# Antibody mutations at the interface with ferrous iron transport protein A

The antibody Fv in this study covered a mixed surface on ferrous iron transport protein A from Bacillota. Nonpolar side chains from the target's N-terminal loop, strands and a helix made up one part of the site. The rest included a glycine-containing loop, several lysines and an arginine.

Target sequence: MPLPIAPAGEELTVKKVLLDDKNKRHFENLGITIGSKITVVSQVGGNVILKVREGRLALDRTQAMKILV

Starting antibody: VH: QVQLVQSGAEVKKPGASVKVSCKAFGYTFDDAYMHWVRQAPGQGLEWVGFIIMGFPFPKYAQKFQGRVTMTRDTSISTAYMELSRLRSDDTAVYYCARLVMGDDGPELSWGQGTMVTVSS VL: DIQMTQSPSSVSASVGDRVTIACQASQYISKYLNWYQQRPGKAPQLLIYKASTLDSGVPSRFSGSGSGTDFTLTINSLQPEDFATYYCQQDLNTRWTFGGGTKLEIK

Predicted structure:
């Protein structure tokens, strides 16, 4: 499912990232690759706040639409 | 640029099913949302649902849940929408719309539309 | 489901006029509203995304504004080719909802 419609509070596994090479490297630099464990903390004004390993990350809706869990 | 070509017009009787195809030409990877939108004669646009081309995740509008199935065959860059238990108010032009979320904004392409007529 | 209410349903105007079309969402959608132009017999075409950003190739006489629930499309100095139907559409959560449309007729 696209990340913007994923349930909050559940640990999810990244199954696919919808990207050209530029965006793929961007998400990899943020710690988001296929197999990554992530949890949606909240969604505020189209931004998705994730827990990724040891930190939190904010994605805008455009970025979040590219992540499939 | 990606071009979308849809299957030809269909005439169906009530109770039948229809399957509309939407083939993408040009460069197409599994990076797209394929939306389906319909428009009854003289009426507005109505979202039917989407499928993700590279990850077979369909999502449907509530109105169509249980009657619509969206599928895709990435080997031929084609998406399908099948609508079952047709009735006369399903008469519409059905469009596919391919969405890619690019860094410089959305890339959105529309098919030419497929007229589906449901009549006794 | 997020409902989109669009007004007016139709408008007649002269070449050179300024036309404003309103769109209201039933829930907060931030800036995730798109505007489309549809000419008779053609598929819709994107004009504006994220409430106010013109799509590539769209003339500068088109503008969008708003955030939250209330949005407007403005056409300055209306041209004959602007005869079409205009739709707003929310795109907050990958589920699209369209407004009812506004038919623009040129006097």
């Amino acid at each position: 499912m696209p990340l913007p419609i994923a349930p909050a509070g559940e640990e999810l596994t990244v199954k696919k990232v919808l990207l050209d090479d530029k965006n793929k490297r961007h998400f990899e630099n943020l710690g988001i690759t296929i197999g990554s464990k992530i949890t949606v903390v909240s969604q505020v004004g189209g931004n998705v706040i994730l827990k990724v390993r040891e930190g939190r990350l904010a994605l805008d809706r455009t970025q979040a639409m590219k992540i499939l869990v | 640029q990606v071009q979308l070509v849809q299957s030809g017009a269909e005439v169906k009787k009530p109770g039948a099913s229809v399957k509309v195809s939407c083939k993408a030409f040009g460069y197409t990877f599994d990076d797209a949302y394929m939306h389906w939108v319909r428009q009854a004669p003289g009426q507005g646009l109505e979202w039917v649902g989407f499928i993700i081309m590279g990850f077979p995740f369909p999502k449907y509008a509530q109105k169509f849940q249980g009657r619509v199935t969206m599928t895709r065959d990435t080997s031929i860059s084609t998406a399908y929408m099948e609508l079952s238990r047709l009735r006369s108010d399903d008469t519409a032009v059905y469009y596919c719309a391919r969405l890619v979320m690019g860094d410089d904004g959305p890339e959105l392409s529309w098919g030419q539309g497929t007229m589906v007529t449901v009549s006794s | 489901d997020i409902q989109m209410t669009q007004s007016p349903s139709s408008v007649s105007a002269s070449v050179g006029d300024r036309v404003t079309i309103a769109c209201q969402a039933s829930q907060y959608i931030s800036k995730y509203l798109n505007w489309y132009q549809q000419r008779p017999g053609k598929a819709p075409q994107l004009l504006i995304y994220k409430a106010s950003t013109l799509d590539s190739g769209v003339p500068s006489r088109f503008s969008g504004s708003g955030s939250g629930t209330d949005f407007t499309l403005t056409i300055n100095s209306l041209q004959p080719e602007d005869f079409a139907t205009y739709y707003c559409q929310q795109d907050l959560n990958t589920r699209w909802t369209f407004g009812g449309g506004t038919k623009l007729e040129i006097k």

Residues are numbered sequentially along each chain, not by an antibody numbering scheme. All the structures and effects described here were predicted by computer, and none was checked in an experiment.

In the starting model, the heavy-chain loops lay over target P2, L18, M65 and L68 and reached target K16 and K66. The light-chain loops met target G45, R61 and M65. Each mutant was made from the incumbent, the best design up to that point, and was compared with it.

1. Light-chain S30T left predicted affinity about the same. The serine, in CDR-L1, had rested against target G45, and threonine kept that contact while adding a hydrogen bond to the glycine's backbone. Elsewhere, heavy-chain D31 settled against target L18, the backbone of heavy-chain G54 bonded to target K16, and light-chain T94 reached target P2. These extra contacts brought no clear advantage, so the starting design remained the incumbent.

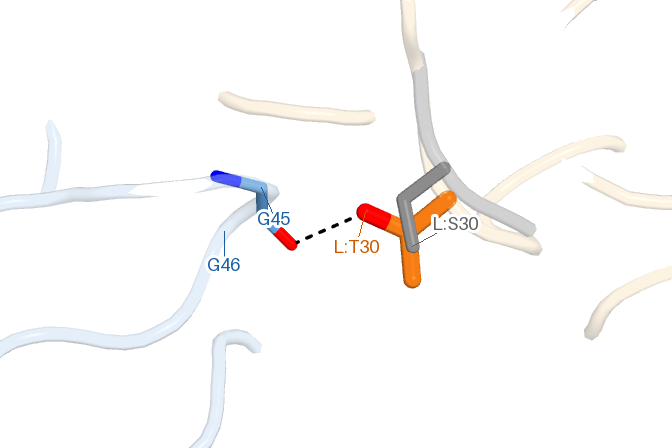
Light-chain S30T is shown beside target G45 and G46, with the old side chain in gray, the new one in orange and the target residues in blue. In every panel, a dashed line is a polar contact in that particular model; only those that persist from model to model count as bonds in the text.

2. Heavy-chain D31L was predicted to weaken binding greatly. This CDR-H1 aspartate had only grazed target L18 and L19, and the mutant could not be placed reliably on the target. Such slight contacts do not explain the loss, although removing a negative charge near target K16 and K66 may have contributed. The aspartate was kept.

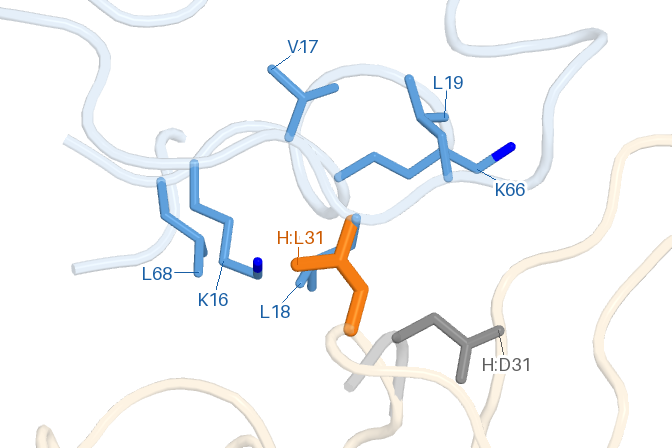
Heavy-chain D31L is overlaid on the earlier design's pose, near target K16, L18, L19 and K66.

3. With heavy-chain Y33L, predicted affinity fell sharply. The CDR-H1 tyrosine had lain against target P2, L18 and M65 and made a hydrogen bond to the backbone of M65. No dependable binding geometry emerged for the mutant. Leucine is nonpolar but has neither a broad ring nor a hydroxyl, so it probably could not reproduce this combination of contacts. The incumbent stood.

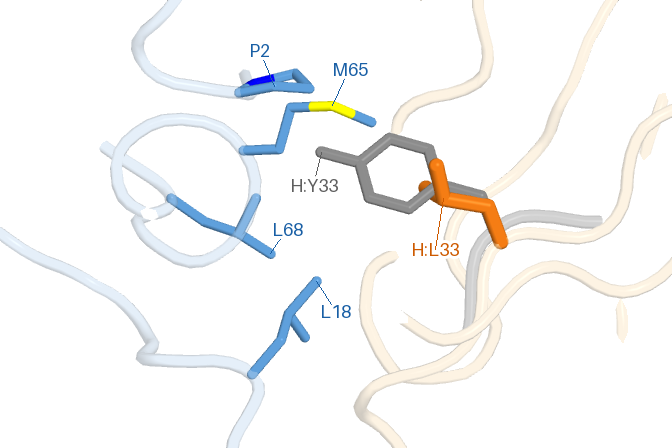
Heavy-chain Y33L is superimposed on the earlier pose among target P2, L18, M65 and L68.

4. The light-chain L92W mutant was predicted to bind worse. Leucine at this CDR-L3 position had made only glancing contact with target G46 and R61, and with tryptophan the arrangement of the complex became uncertain. A loosely touching residue does not always mark a cavity waiting to be filled, and the large indole ring may have crowded the target's glycine loop. The mutation was dropped.

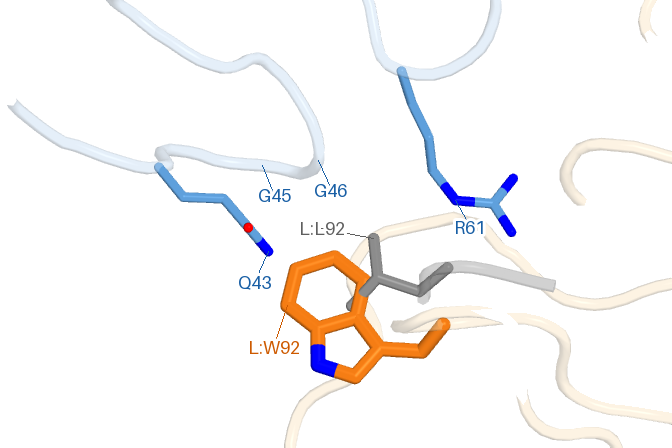
Light-chain L92W appears with target Q43, G45, G46 and R61.

5. Light-chain D91K caused a large fall in predicted affinity. The aspartate, in CDR-L3, had engaged target R61 through a salt bridge, a backbone hydrogen bond and close packing. The mutant gave no trustworthy model of the complex, but charge reversal is the likely cause, since lysine would repel the arginine that aspartate had attracted. The starting design stayed in place.

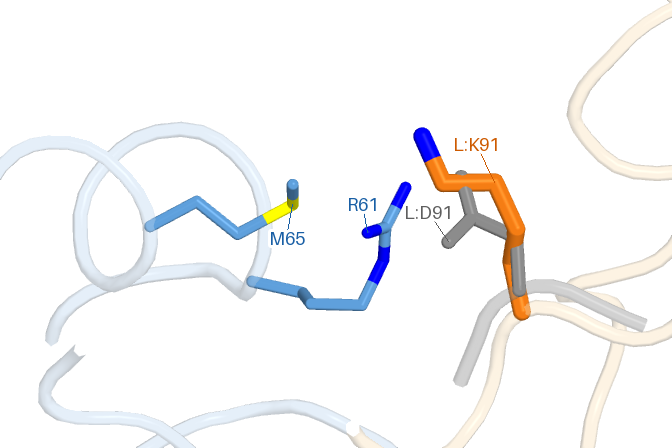
Light-chain D91K is laid onto the earlier pose beside target R61 and M65.

6. Light-chain S30N was predicted to strengthen binding. Asparagine preserved the serine's contact with target G45 and added a hydrogen bond to its backbone, the only polar partner a glycine can offer. The backbone of heavy-chain G54 gained a hydrogen bond to target K16, while heavy-chain D30 lost its salt bridge to that lysine. Light-chain T94 also came against target P2 and P4. Threonine at light-chain position 30 had produced most of these gains without benefit, so the bond to G45 cannot alone explain the result. The geometry of the amide or the added contact with P4 may have mattered. This mutant became the incumbent.

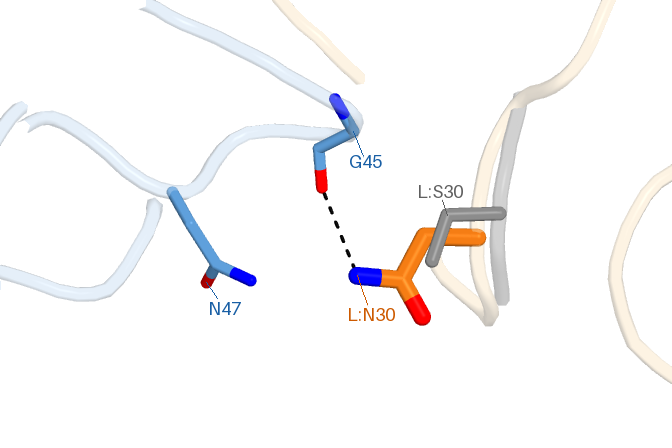
Light-chain S30N is shown next to target G45 and N47.

7. The light-chain Y32S mutant was predicted to bind far worse than the new incumbent. The tyrosine, in CDR-L1, had leaned on target R61, and without it the antibody had no well-defined placement. An aromatic ring offers a broad face to the long side chain of arginine, and serine was presumably too small to supply that surface. Tyrosine was retained.

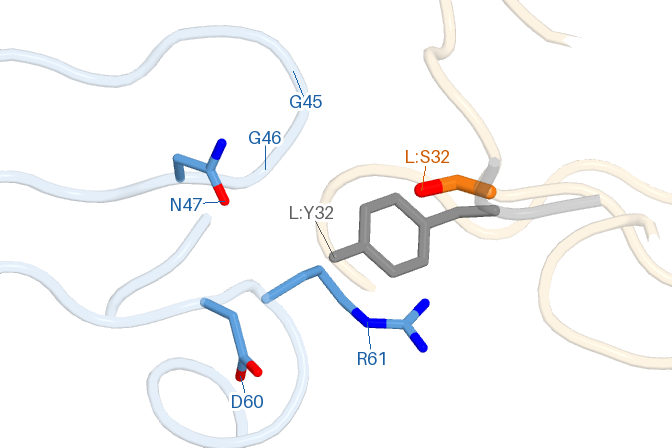
Light-chain Y32S is overlaid on the earlier pose with target G45, G46, N47, D60 and R61.

8. Light-chain Y32D also sent predicted affinity steeply down. In principle, an aspartate could have replaced the ring's contact with target R61 by a salt bridge, but no reliable structure emerged to support that idea. The loss of the tyrosine surface is the simplest explanation, and nearby target D60 may also have made an acid unwelcome. The incumbent was unchanged.

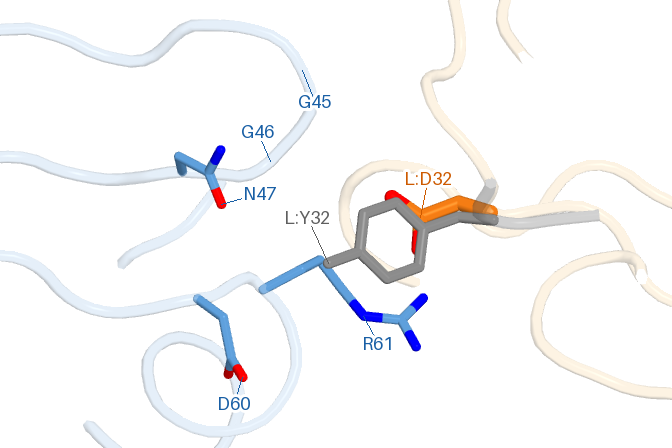
Light-chain Y32D is set on the earlier pose near target D60, R61 and the loop around G45.

9. Heavy-chain Y33W was predicted to weaken binding severely. In the incumbent, the tyrosine touched target P2 and M65 and still bonded to the M65 backbone, whereas the tryptophan's contacts could not be established. Tryptophan is aromatic too, but it is wider and carries its hydrogen-bond donor in a different place. Together with the leucine mutant, this suggested that the site depended on the particular shape and hydroxyl of tyrosine, which was kept.

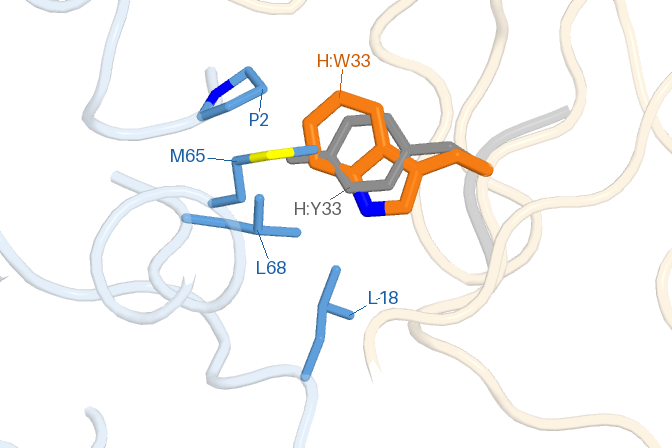
Heavy-chain Y33W is superimposed on the earlier pose with target P2, L18, M65 and L68.

10. With light-chain D91E, predicted affinity fell. Glutamate preserved both the salt bridge and the backbone hydrogen bond to target R61, and it also packed against that arginine, so the contacts do not account for the decline. One possibility is that the longer, more flexible side chain was harder to hold in position. Keeping the charge cost less than reversing it had, but aspartate remained the preferred residue.

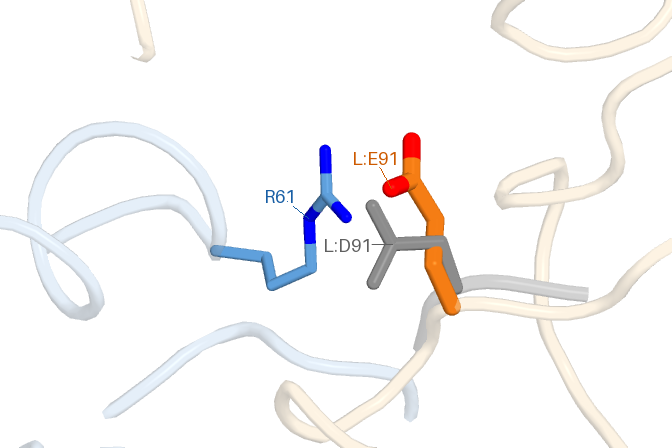
Light-chain D91E is shown with target R61.

11. The light-chain T94K mutant was predicted to bind much worse. This CDR-L3 threonine had nestled against target P2, P4 and M65, all of them nonpolar. The lysine version could not be positioned with any certainty. A long side chain ending in a charge probably suited this patch poorly, because it would have to shed water without finding an acidic partner. The mutation was not carried forward.

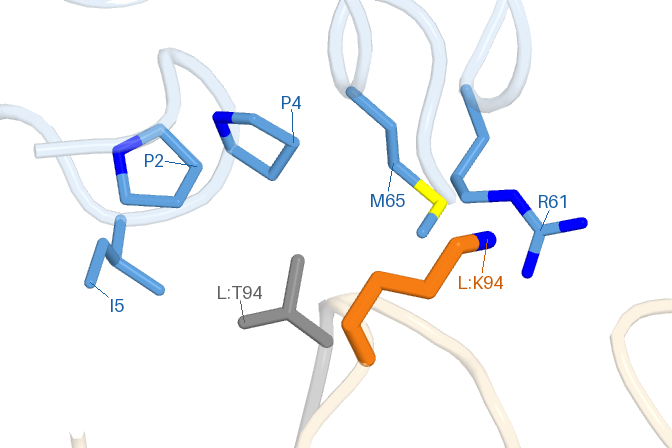
Light-chain T94K is laid onto the earlier pose among target P2, P4, I5, R61 and M65.

12. Light-chain Y32H lowered predicted affinity by a wide margin. Histidine kept an aromatic ring where tyrosine had met target R61, yet the mutant yielded no convincing bound structure. Its ring is smaller and more polar, and it may have covered the arginine less well. Aromatic character alone seemed insufficient here, and the incumbent held.

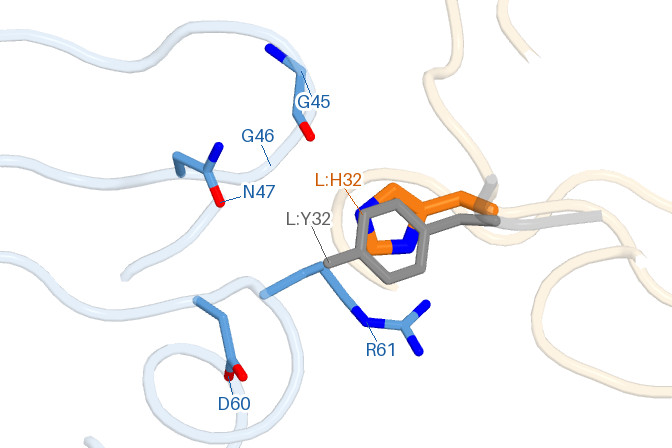
Light-chain Y32H is overlaid on the earlier pose beside target G45, N47, D60 and R61.

13. Heavy-chain D31E was predicted to weaken binding. The aspartate had only brushed target L18, while the longer glutamate lay more fully against it, so closer contact did not mean a better outcome. Drawing a carboxylate toward a nonpolar side chain may have carried a cost. Given the larger loss with leucine, both negative charge and short length appeared useful at this position, and aspartate stayed.

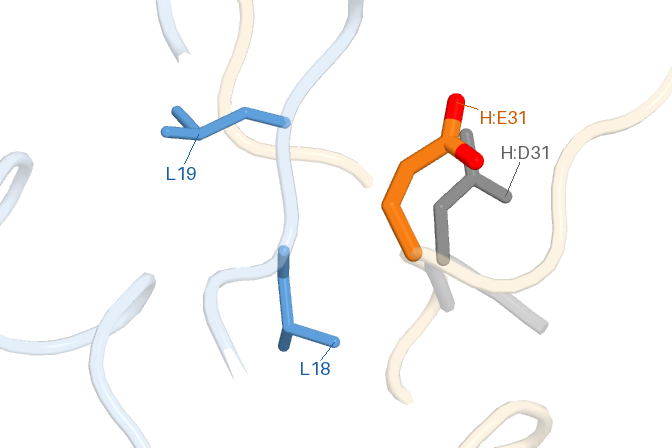
Heavy-chain D31E appears alongside target L18 and L19.

14. With light-chain Y32T, predicted affinity dropped heavily. The ring that had rested on target R61 was gone, and the binding geometry was again unresolved. Threonine's short, branched side chain was unlikely to span the same distance. Serine, aspartate, histidine and threonine had all incurred large losses, which pointed to a need for the full tyrosine side chain. The mutant was set aside.

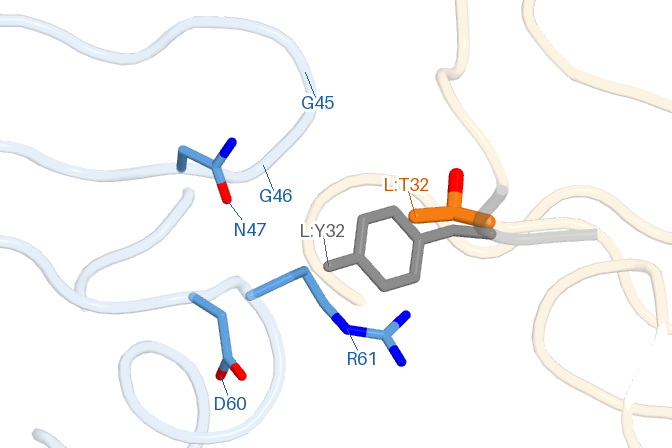
Light-chain Y32T is placed on the earlier pose with target G45, G46, N47, D60 and R61.

15. With light-chain R95I, predicted affinity rose. The CDR-L3 arginine had made no consistent contact with the target, and isoleucine only just reached target I5. That faint touch explains little by itself. The benefit may have come from placing a nonpolar residue beside the target's nonpolar N-terminal loop, or from removing a positive charge near a site rich in basic residues. The new incumbent carried light-chain S30N/R95I.

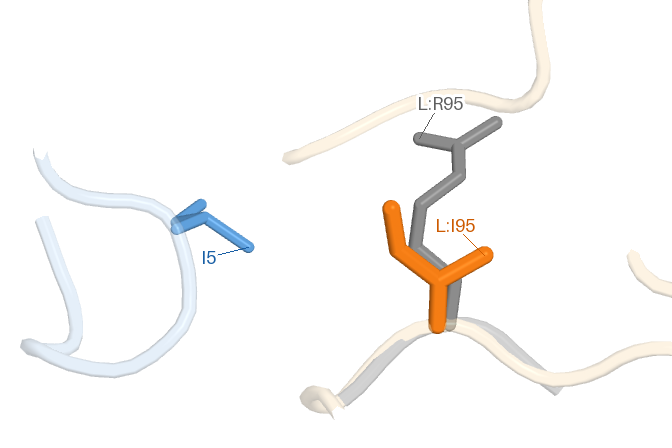
Light-chain R95I is shown near target I5.

16. The light-chain L92V mutant was predicted to bind better. In the incumbent, the leucine sat against target G45, and valine maintained that contact. The differences appeared in neighboring CDR-L1, where light-chain Y28 now met target V44 and light-chain Y32 met target G45. The smaller side chain may have let the light chain settle closer to the glycine loop, a reading that also fits the loss with bulky tryptophan. The mutation was kept.

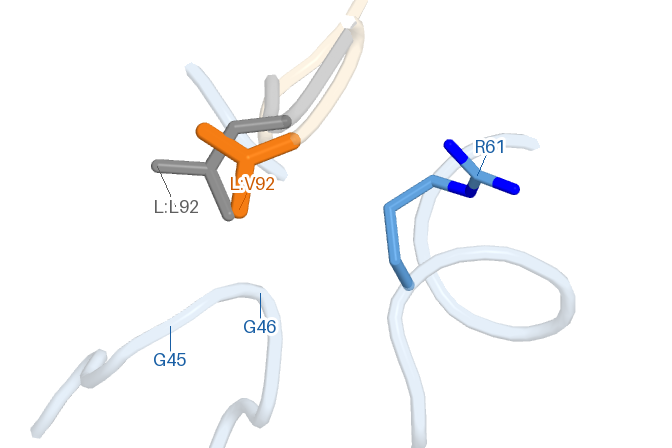
Light-chain L92V appears with target G45, G46 and R61.

The best design overall carried light-chain S30N/L92V/R95I with an unchanged heavy chain. It was predicted to bind far better than the starting antibody, and its interface was modelled with confidence.

Final antibody: VH: QVQLVQSGAEVKKPGASVKVSCKAFGYTFDDAYMHWVRQAPGQGLEWVGFIIMGFPFPKYAQKFQGRVTMTRDTSISTAYMELSRLRSDDTAVYYCARLVMGDDGPELSWGQGTMVTVSS VL: DIQMTQSPSSVSASVGDRVTIACQASQYINKYLNWYQQRPGKAPQLLIYKASTLDSGVPSRFSGSGSGTDFTLTINSLQPEDFATYYCQQDVNTIWTFGGGTKLEIK

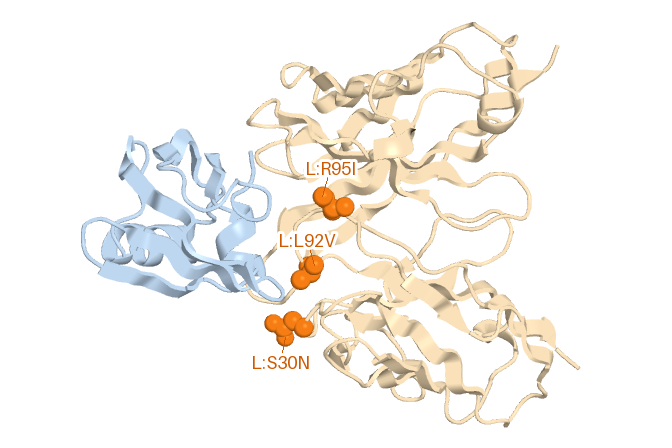
The whole final complex is shown with the target in pale blue, the antibody in pale orange and the side chains that differ from the start as orange spheres.

On the target's nonpolar patch, the predictions favored tyrosine at heavy-chain position 33, where it covered target P2, L18 and M65 and bonded to the M65 backbone. Compact light-chain T94 lay against target P2, P4 and M65, and nonpolar light-chain I95 rested on target I5 in the final model. Heavy-chain F50, I52, F55, F57 and M101 extended the hydrophobic coverage, although no mutant tested them.

Around target R61, the predictions favored a short acid at light-chain position 91 and tyrosine at light-chain position 32. Beside target G45, they favored asparagine at light-chain position 30 and a small nonpolar residue, valine, at light-chain position 92. Aspartate was also preferred at heavy-chain position 31, despite its modest contacts.

The changes to avoid, by the same predictions, were positive charge at light-chain positions 91, 94 and 95, extra bulk at light-chain position 92, and longer acids in place of heavy-chain D31 or light-chain D91. Every replacement tried for heavy-chain Y33 or light-chain Y32, even by another aromatic residue, was predicted to weaken binding greatly.